The target is a Rap1a immunity protein domain-containing protein from Pseudoduganella plicata: MTGQRLIHDMKADPRTGHNAVQRERAMGYLDGVMDAGAGTIWCPGRKDIPHELNYEVTDDIALLGPEKLKGNAAQLVLAALAAHYPCKPSRGKQ

The starting binder is a nanobody, numbered sequentially along its chain: QVQLQESGGGLVQAGGSLRVSCAASGRTSDILYIAWFRQAPGKEREFLAAMVLGVLTSYGDSVRGRFTISRDYAKNSVDLQLDGLRPEDTAVYYCAASSTVIGAVLSELYDYWGQGTQVTVSS

A model of the two together, with the target as the first chain:
């Protein structure tokens, strides 16, 4: 899905049944993308991935301009996570 | 089709400061990362900092607190401010860009590179 569709679905008013279903699907998409990249693209540095990261990442993506929002949401999500939670360089000794 | 051009390198005394700039041109709308690396002779390229999605910043451990990445909207560039320079900071400083998701610290994953700008810090 696009970044634009992701932020639309995540920000839809959850009090309607249709919007609640779309939001739950977007939450599952985010969870899957985050899990797939954990430990390789981004490093959470703790036991479990906090659910609050879904909202943090959505807020980061919502700041992007329209051209970037046409991009692949999974790439945008992982890029934002890698910026906030970079993995340590495995070869970089002092 | 992205072209990167560094500028702002030079000779500076220890404890001094420099600002290096990376201008990007071509198909820049797909760029996810613009990053700064450096390479001293006989050493591997070292990750310094990245501007991610045009708004987020990430730093290498060795330069945190001394180097600052920022976007200059007037010049449409991604700049690296180098403060508290030491002779061991002497290197060629490279700008790199990627349009795909990568682990930002691995230089071999970046698709586009500038020619580099020399920074020399004398004691």
């Amino acid at each position: 899905m696009t970044g634009q569709r992701l932020i639309h679905d995540m920000k839809a008013d959850p009090r309607t049944g249709h919007n609640a279903v779309q939001r739950e699907r977007a939450m599952g998409y985010l969870d899957g993308v985050m899990d797939a990249g954990a430990g390789t693209i981004w490093c959470p540095g703790r036991k479990d991935i906090p659910h609050e990261l879904n909202y943090e990442v959505t807020d980061d993506i919502a700041l992007l301009g329209p051209e970037k929002l046409k991009g692949n949401a999974a790439q945008l999500v992982l890029a934002a996570l890698a910026a906030h939670y970079p993995c340590k360089p495995s070869r970089g000794k002092q | 089709q992205v072209q990167l051009q560094e500028s702002g390198g030079g000779l500076v005394q220890a404890g001094g400061s420099l600002r290096v700039s990376c201008a990007a041109s071509g198909r820049t709308s797909d760029i996810l990362y613009i990053a700064w690396f450096r390479q001293a002779p006989g050493k591997e390229r070292e990750f310094l900092a990245a501007m991610v999605l045009g708004v987020l910043t990430s730093y290498g451990d060795s330069v945190r607190g001394r180097f600052t990445i920022s976007r200059d909207y007037a010049k449409n560039s991604v700049d690296l401010q180098l403060d508290g320079l030491r002779p061991e900071d002497t290197a060629v400083y490279y700008c790199a860009a990627s349009s795909t998701v990568i682990g930002a610290v691995l230089s071999e994953l970046y698709d586009y590179w500038g020619q580099g700008t020399q920074v020399t810090v004398s004691s």

The site centres on the target's alanine-rich helix, Q75 to H84. Around it lie T40 and I41, the stretch from D60 to K68, and a tail running from P86 to Q94. All structures and binding effects here come from prediction, and none is a laboratory measurement. The starting nanobody cannot be placed reliably on the target.

## Step 1: S58D+G103D

Aspartates replace the binder's S58 in CDR2 and G103 in CDR3, neither of which has assignable contacts yet. The prediction marks this as probably a worse binder. Its placement is still uncertain, so there is no interface to explain the decline, and we keep the starting design.

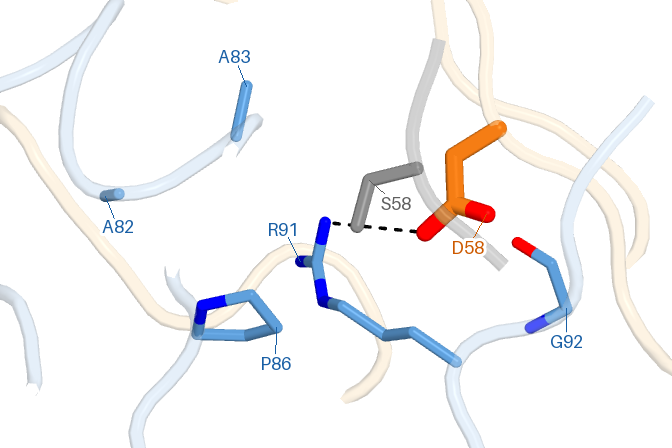
S58D near target A82, A83 and P86, with the old side chain gray, the new one orange and target residues blue. In every panel, a dashed line is a polar contact in that particular model; the text follows the consensus of the predictions, so the two can differ.

## Step 2: V105Q

The binder's V105, in CDR3 and also without known partners, becomes a longer, polar glutamine. Predicted affinity turns out higher. The nanobody now settles into a defined position, with Q105 against target P86 and P89. Glutamine may suit this spot because its methylenes can cover the proline rings while its amide stays near water. This becomes the best design so far.

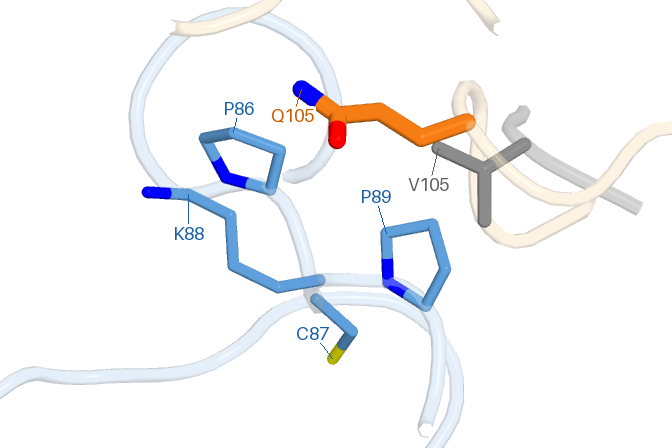
V105Q beside target P86, C87, K88 and P89.

## Step 3: L53V+L106W

In CDR2, L53 rests against target L64, A79 and A80, while L106 in CDR3 lies on target P89. The variant is predicted to bind much worse, and loses its defined position. Valine may be too short for the hydrophobic patch, or tryptophan too bulky beside the proline, but we cannot separate the two.

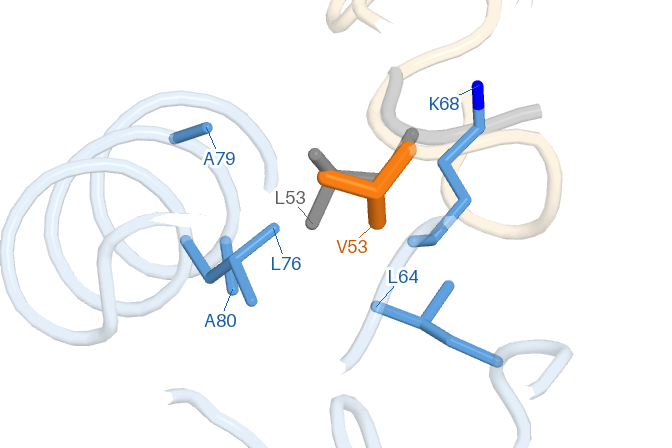
L53V among target L64, L76, A79 and A80.

## Step 4: I31L+L53Q+L106F

The same two leucines change, along with I31 in CDR1, which has a backbone hydrogen bond with target K68. In the model, the trio appears to impair binding severely. No reliable complex emerges. A polar amide in the hydrophobic patch is a plausible cause, though a ring at 106 or altered branching at 31 could also matter.

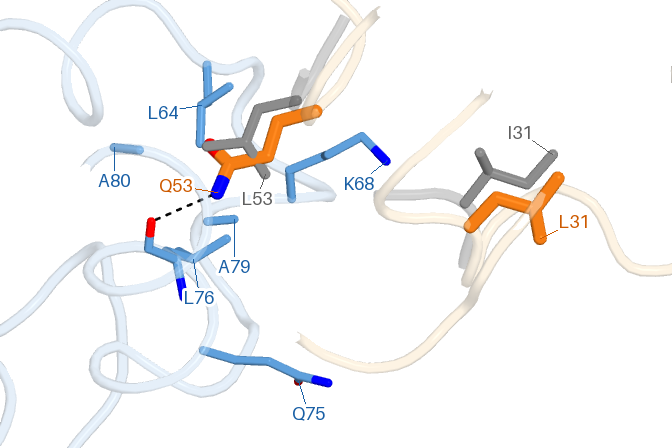
L53Q and I31L with target L64, K68, Q75 and A79.

## Step 5: L53E

Here L53 alone is examined, with glutamate replacing the leucine that meets target L64, A79 and A80. Predicted binding is greatly diminished, and the placement dissolves. These nonpolar partners probably cannot repay the cost of stripping water from a carboxylate, even with target K68 nearby.

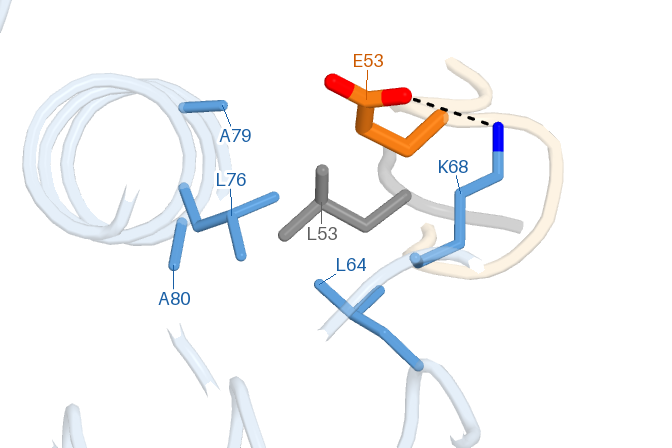
L53E facing target L64, K68, A79 and A80.

## Step 6: E108P

The binder's E108, late in CDR3, has no lasting contact with the target. The likely effect of proline, by prediction, is much stronger binding. P108 has no lasting contact at this stage either, so contacts do not explain the gain. Proline may restrict the loop to a useful shape, or losing the negative charge may help. E108P joins V105Q in the best design so far.

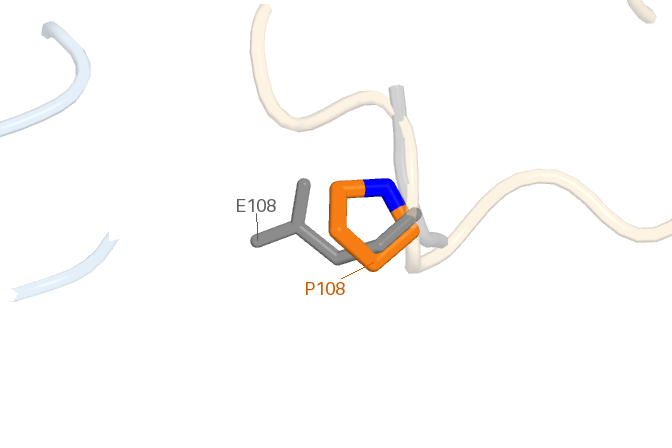
E108P, with no target residue close enough to be drawn.

## Step 7: T100R+L106I

Both replacements are in CDR3, where T100 has no consistent partner and L106 touches target P89. The computed verdict is probably a better binder. R100 finds no regular partner either, I106 stays on P89, and the binder's A104 now reaches target A82. That suggests a small resettling of the loop, which either replacement could cause. Both are carried forward.

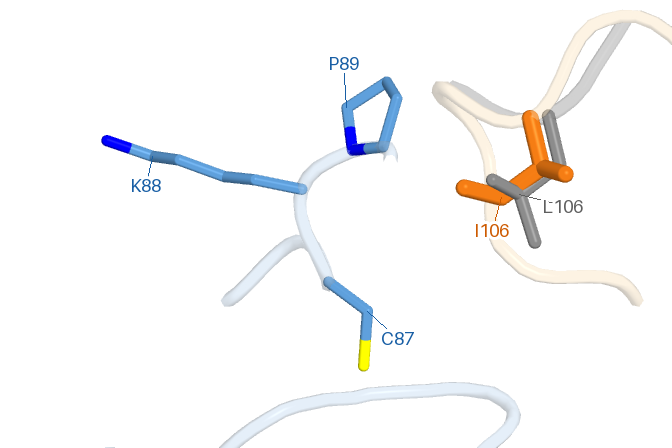
L106I beside target C87, K88 and P89.

## Step 8: Y33L

The binder's Y33, in CDR1, leans on target A79. With leucine there, predicted affinity comes out far lower. The nanobody still has a position, but L33 makes no sustained contact, and CDR3 loses two: A104 with target A82, and Q105 with target P89. I suspect the ring both covers the helix and supports CDR3, which hydrophobicity alone cannot do.

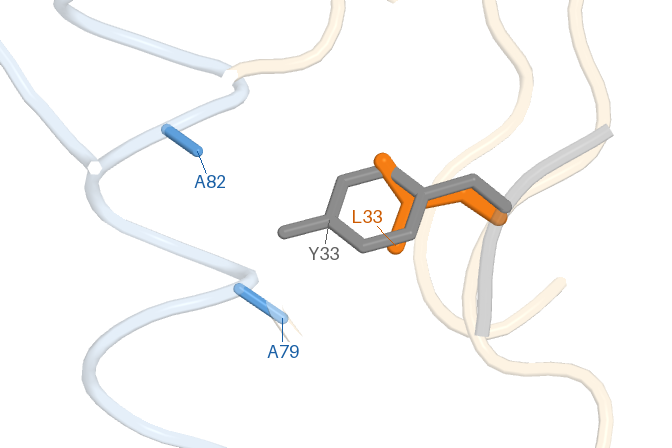
Y33L opposite target A79 and A82.

## Step 9: T57N+S58K+A104T

In CDR2, T57 only grazes target A83, while S58 sits against that alanine and hydrogen bonds to its backbone. A104 in CDR3 touches target A82. This variant is modelled as binding much worse, with no dependable placement. Lysine is unlikely to reproduce serine's short hydrogen bond, and threonine may crowd the helix, but no replacement is isolated.

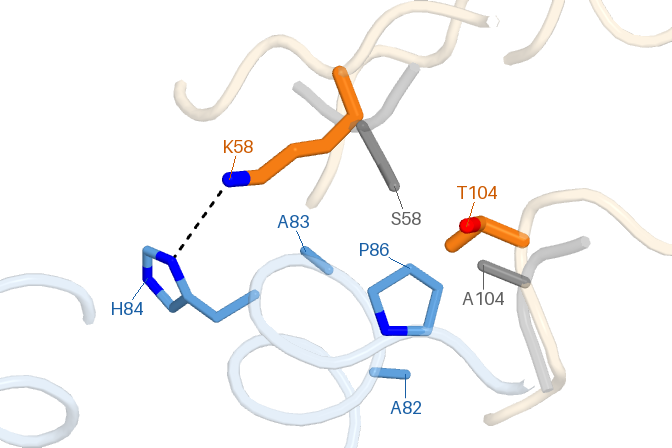
S58K and A104T near target A82, A83, H84 and P86.

## Step 10: V52D

The binder's V52, in CDR2, contacts target A79 and A83, one helical turn apart. Aspartate appears to impair predicted binding badly, and the complex is no longer well defined. As with L53E, the likely problem is a charge pressed against methyl groups that offer it no hydrogen bonds.

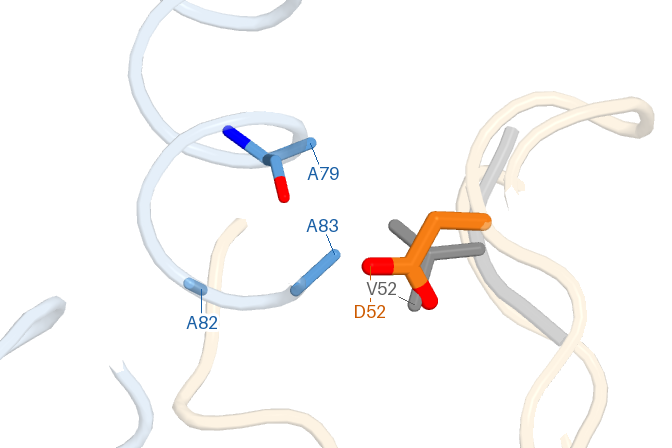
V52D against target A79, A82 and A83.

## Step 11: G54T+V101I+I106W

Here we examine G54 in CDR2, which brushes target K68, together with two CDR3 residues: V101, nestled among target I41, Q75 and L78, and I106, on target P89. Computed binding is sharply diminished, leaving no trustworthy arrangement. All three replacements add bulk, so crowding is plausible. Tryptophan at 106 has now featured in two losses, though never alone.

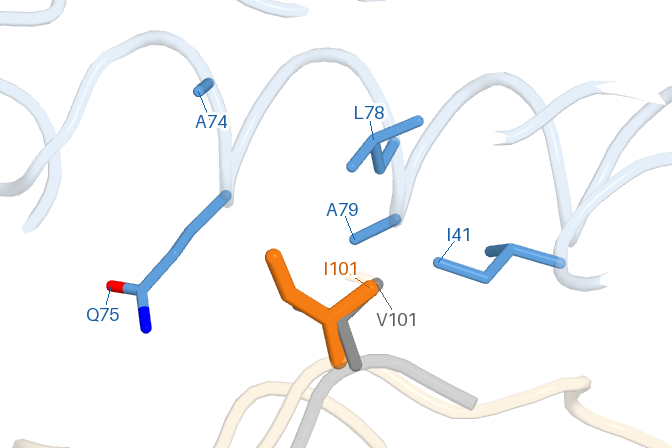
V101I among target I41, Q75 and L78.

## Step 12: L53F+S58H

At this point L53 touches target L64, L76 and A79, and S58 holds its hydrogen bond to the A83 backbone. The expected effect of putting rings at both positions is much weaker binding. The model cannot settle on a placement. Phenylalanine stays hydrophobic but may be the wrong shape, and histidine may be too large for serine's place, so either could be responsible.

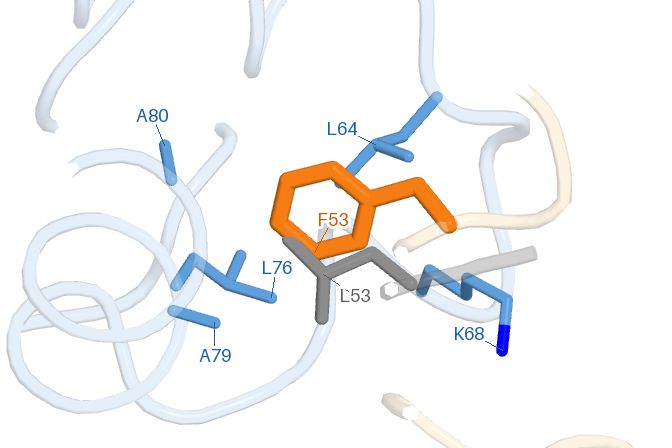
L53F among target L64, L76, A79 and A80.

## Step 13: S58E+I106L

S58, bonded to target A83, becomes glutamate, and I106, on target P89, returns to leucine. The prediction says probably a far worse binder, without a defined position. Leucine at 106 allowed a placed complex earlier, so suspicion falls mainly on glutamate, which is longer than serine and cannot donate a hydrogen bond to a backbone carbonyl.

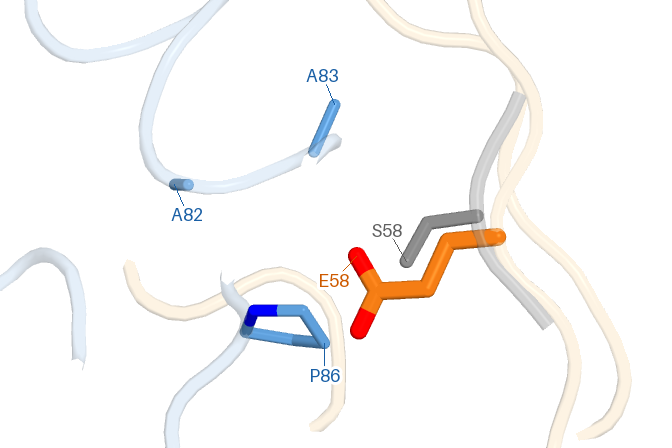
S58E near target A82, A83 and P86.

## Step 14: L53P

Proline replaces the CDR2 leucine that meets target L64, L76 and A79. Predicted affinity turns out much lower, and the binder cannot be located with confidence. Although nonpolar, proline lacks leucine's reach and constrains the backbone, so it may both vacate the patch and distort the loop.

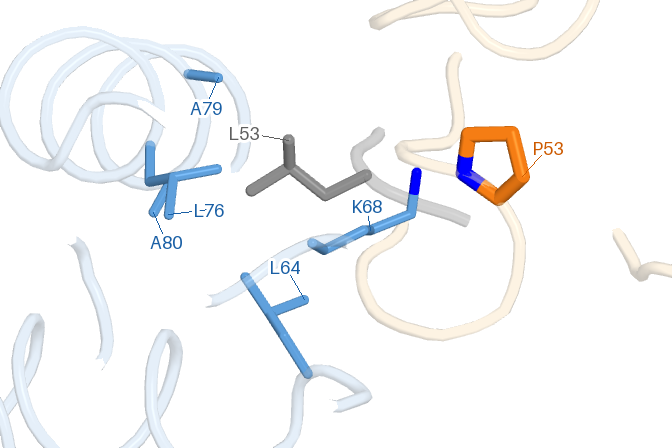
L53P laid onto the earlier design's pose, with target L64, L76, A79 and A80.

## Step 15: Y33R

Arginine takes the place of the CDR1 tyrosine lying against target A79. This variant is expected to bind far worse, and no convincing complex forms in the model. A flexible, charged side chain is presumably a poor substitute for an aromatic ring on an alanine surface.

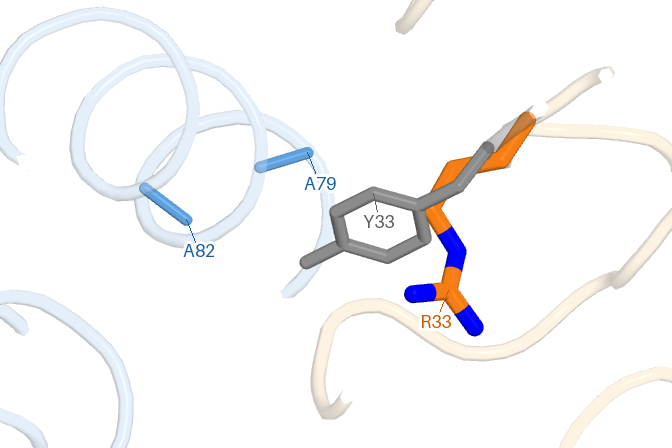
Y33R opposite target A79 and A82.

## Step 16: Y33F+G103P+S107G

Y33 contacts target A79, while in CDR3, G103 skims target T40 and I41 and S107 skims target Q94. Together the replacements appear to improve predicted binding. F33 covers both A79 and A82, P103 rests on I41, and G107 lightly meets K93 and Q94. The binder's framework residue F47 gains a backbone hydrogen bond with Q94, while the contacts of L53 with L76 and A104 with A82 are lost.

Keeping a ring at 33 fits the leucine and arginine results, and proline offers I41 a nonpolar surface that glycine lacks. The credit cannot be divided, and all three are kept.

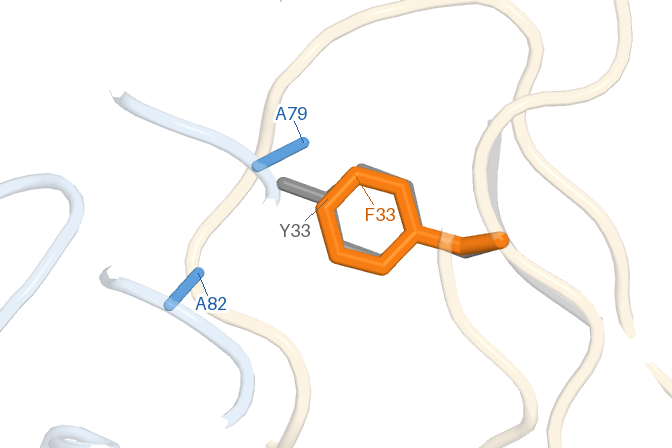
Y33F against target A79 and A82.

## What the target wants

The best design overall carries Y33F+T100R+G103P+V105Q+L106I+S107G+E108P. It has a confidently modelled interface and is predicted to bind far better than the start: QVQLQESGGGLVQAGGSLRVSCAASGRTSDILFIAWFRQAPGKEREFLAAMVLGVLTSYGDSVRGRFTISRDYAKNSVDLQLDGLRPEDTAVYYCAASSRVIPAQIGPLYDYWGQGTQVTVSS

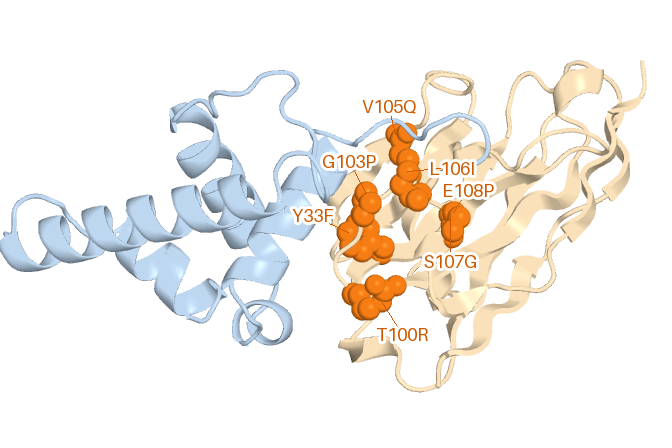
The whole final complex, with the target pale blue, the binder pale orange and side chains that differ from the start as orange spheres.

The predictions favor a close, mostly nonpolar cover for the target helix. On the binder, that means an aromatic ring at 33 over A79 and A82, valine at 52 over A79 and A83, and leucine at 53 between L64 and A79. L56, never varied, extends the cover to target D60, A80 and A83. A small hydrogen-bond donor seems to suit 58, although that serine was only replaced alongside other residues.

In CDR3, the favored design sets V101 and P103 against target I41, and follows the target's tail with Q105 at P86 and P89, I106 at P89, and P108, which by the end touches K93 and Q94. The framework adds polar contacts, none tested by replacement: binder E44 and R45 hydrogen bond to the backbone of target G92 and Q94 respectively, F47 also bonds with Q94, and D61 forms a salt bridge with target K88.

The clearest things the predictions argue against are negative charge at 52 or 53, proline at 53, and trading the ring at 33 for leucine or arginine. Larger residues at 58 and aromatics at 106 also look unfavorable, though that evidence comes only from combined replacements.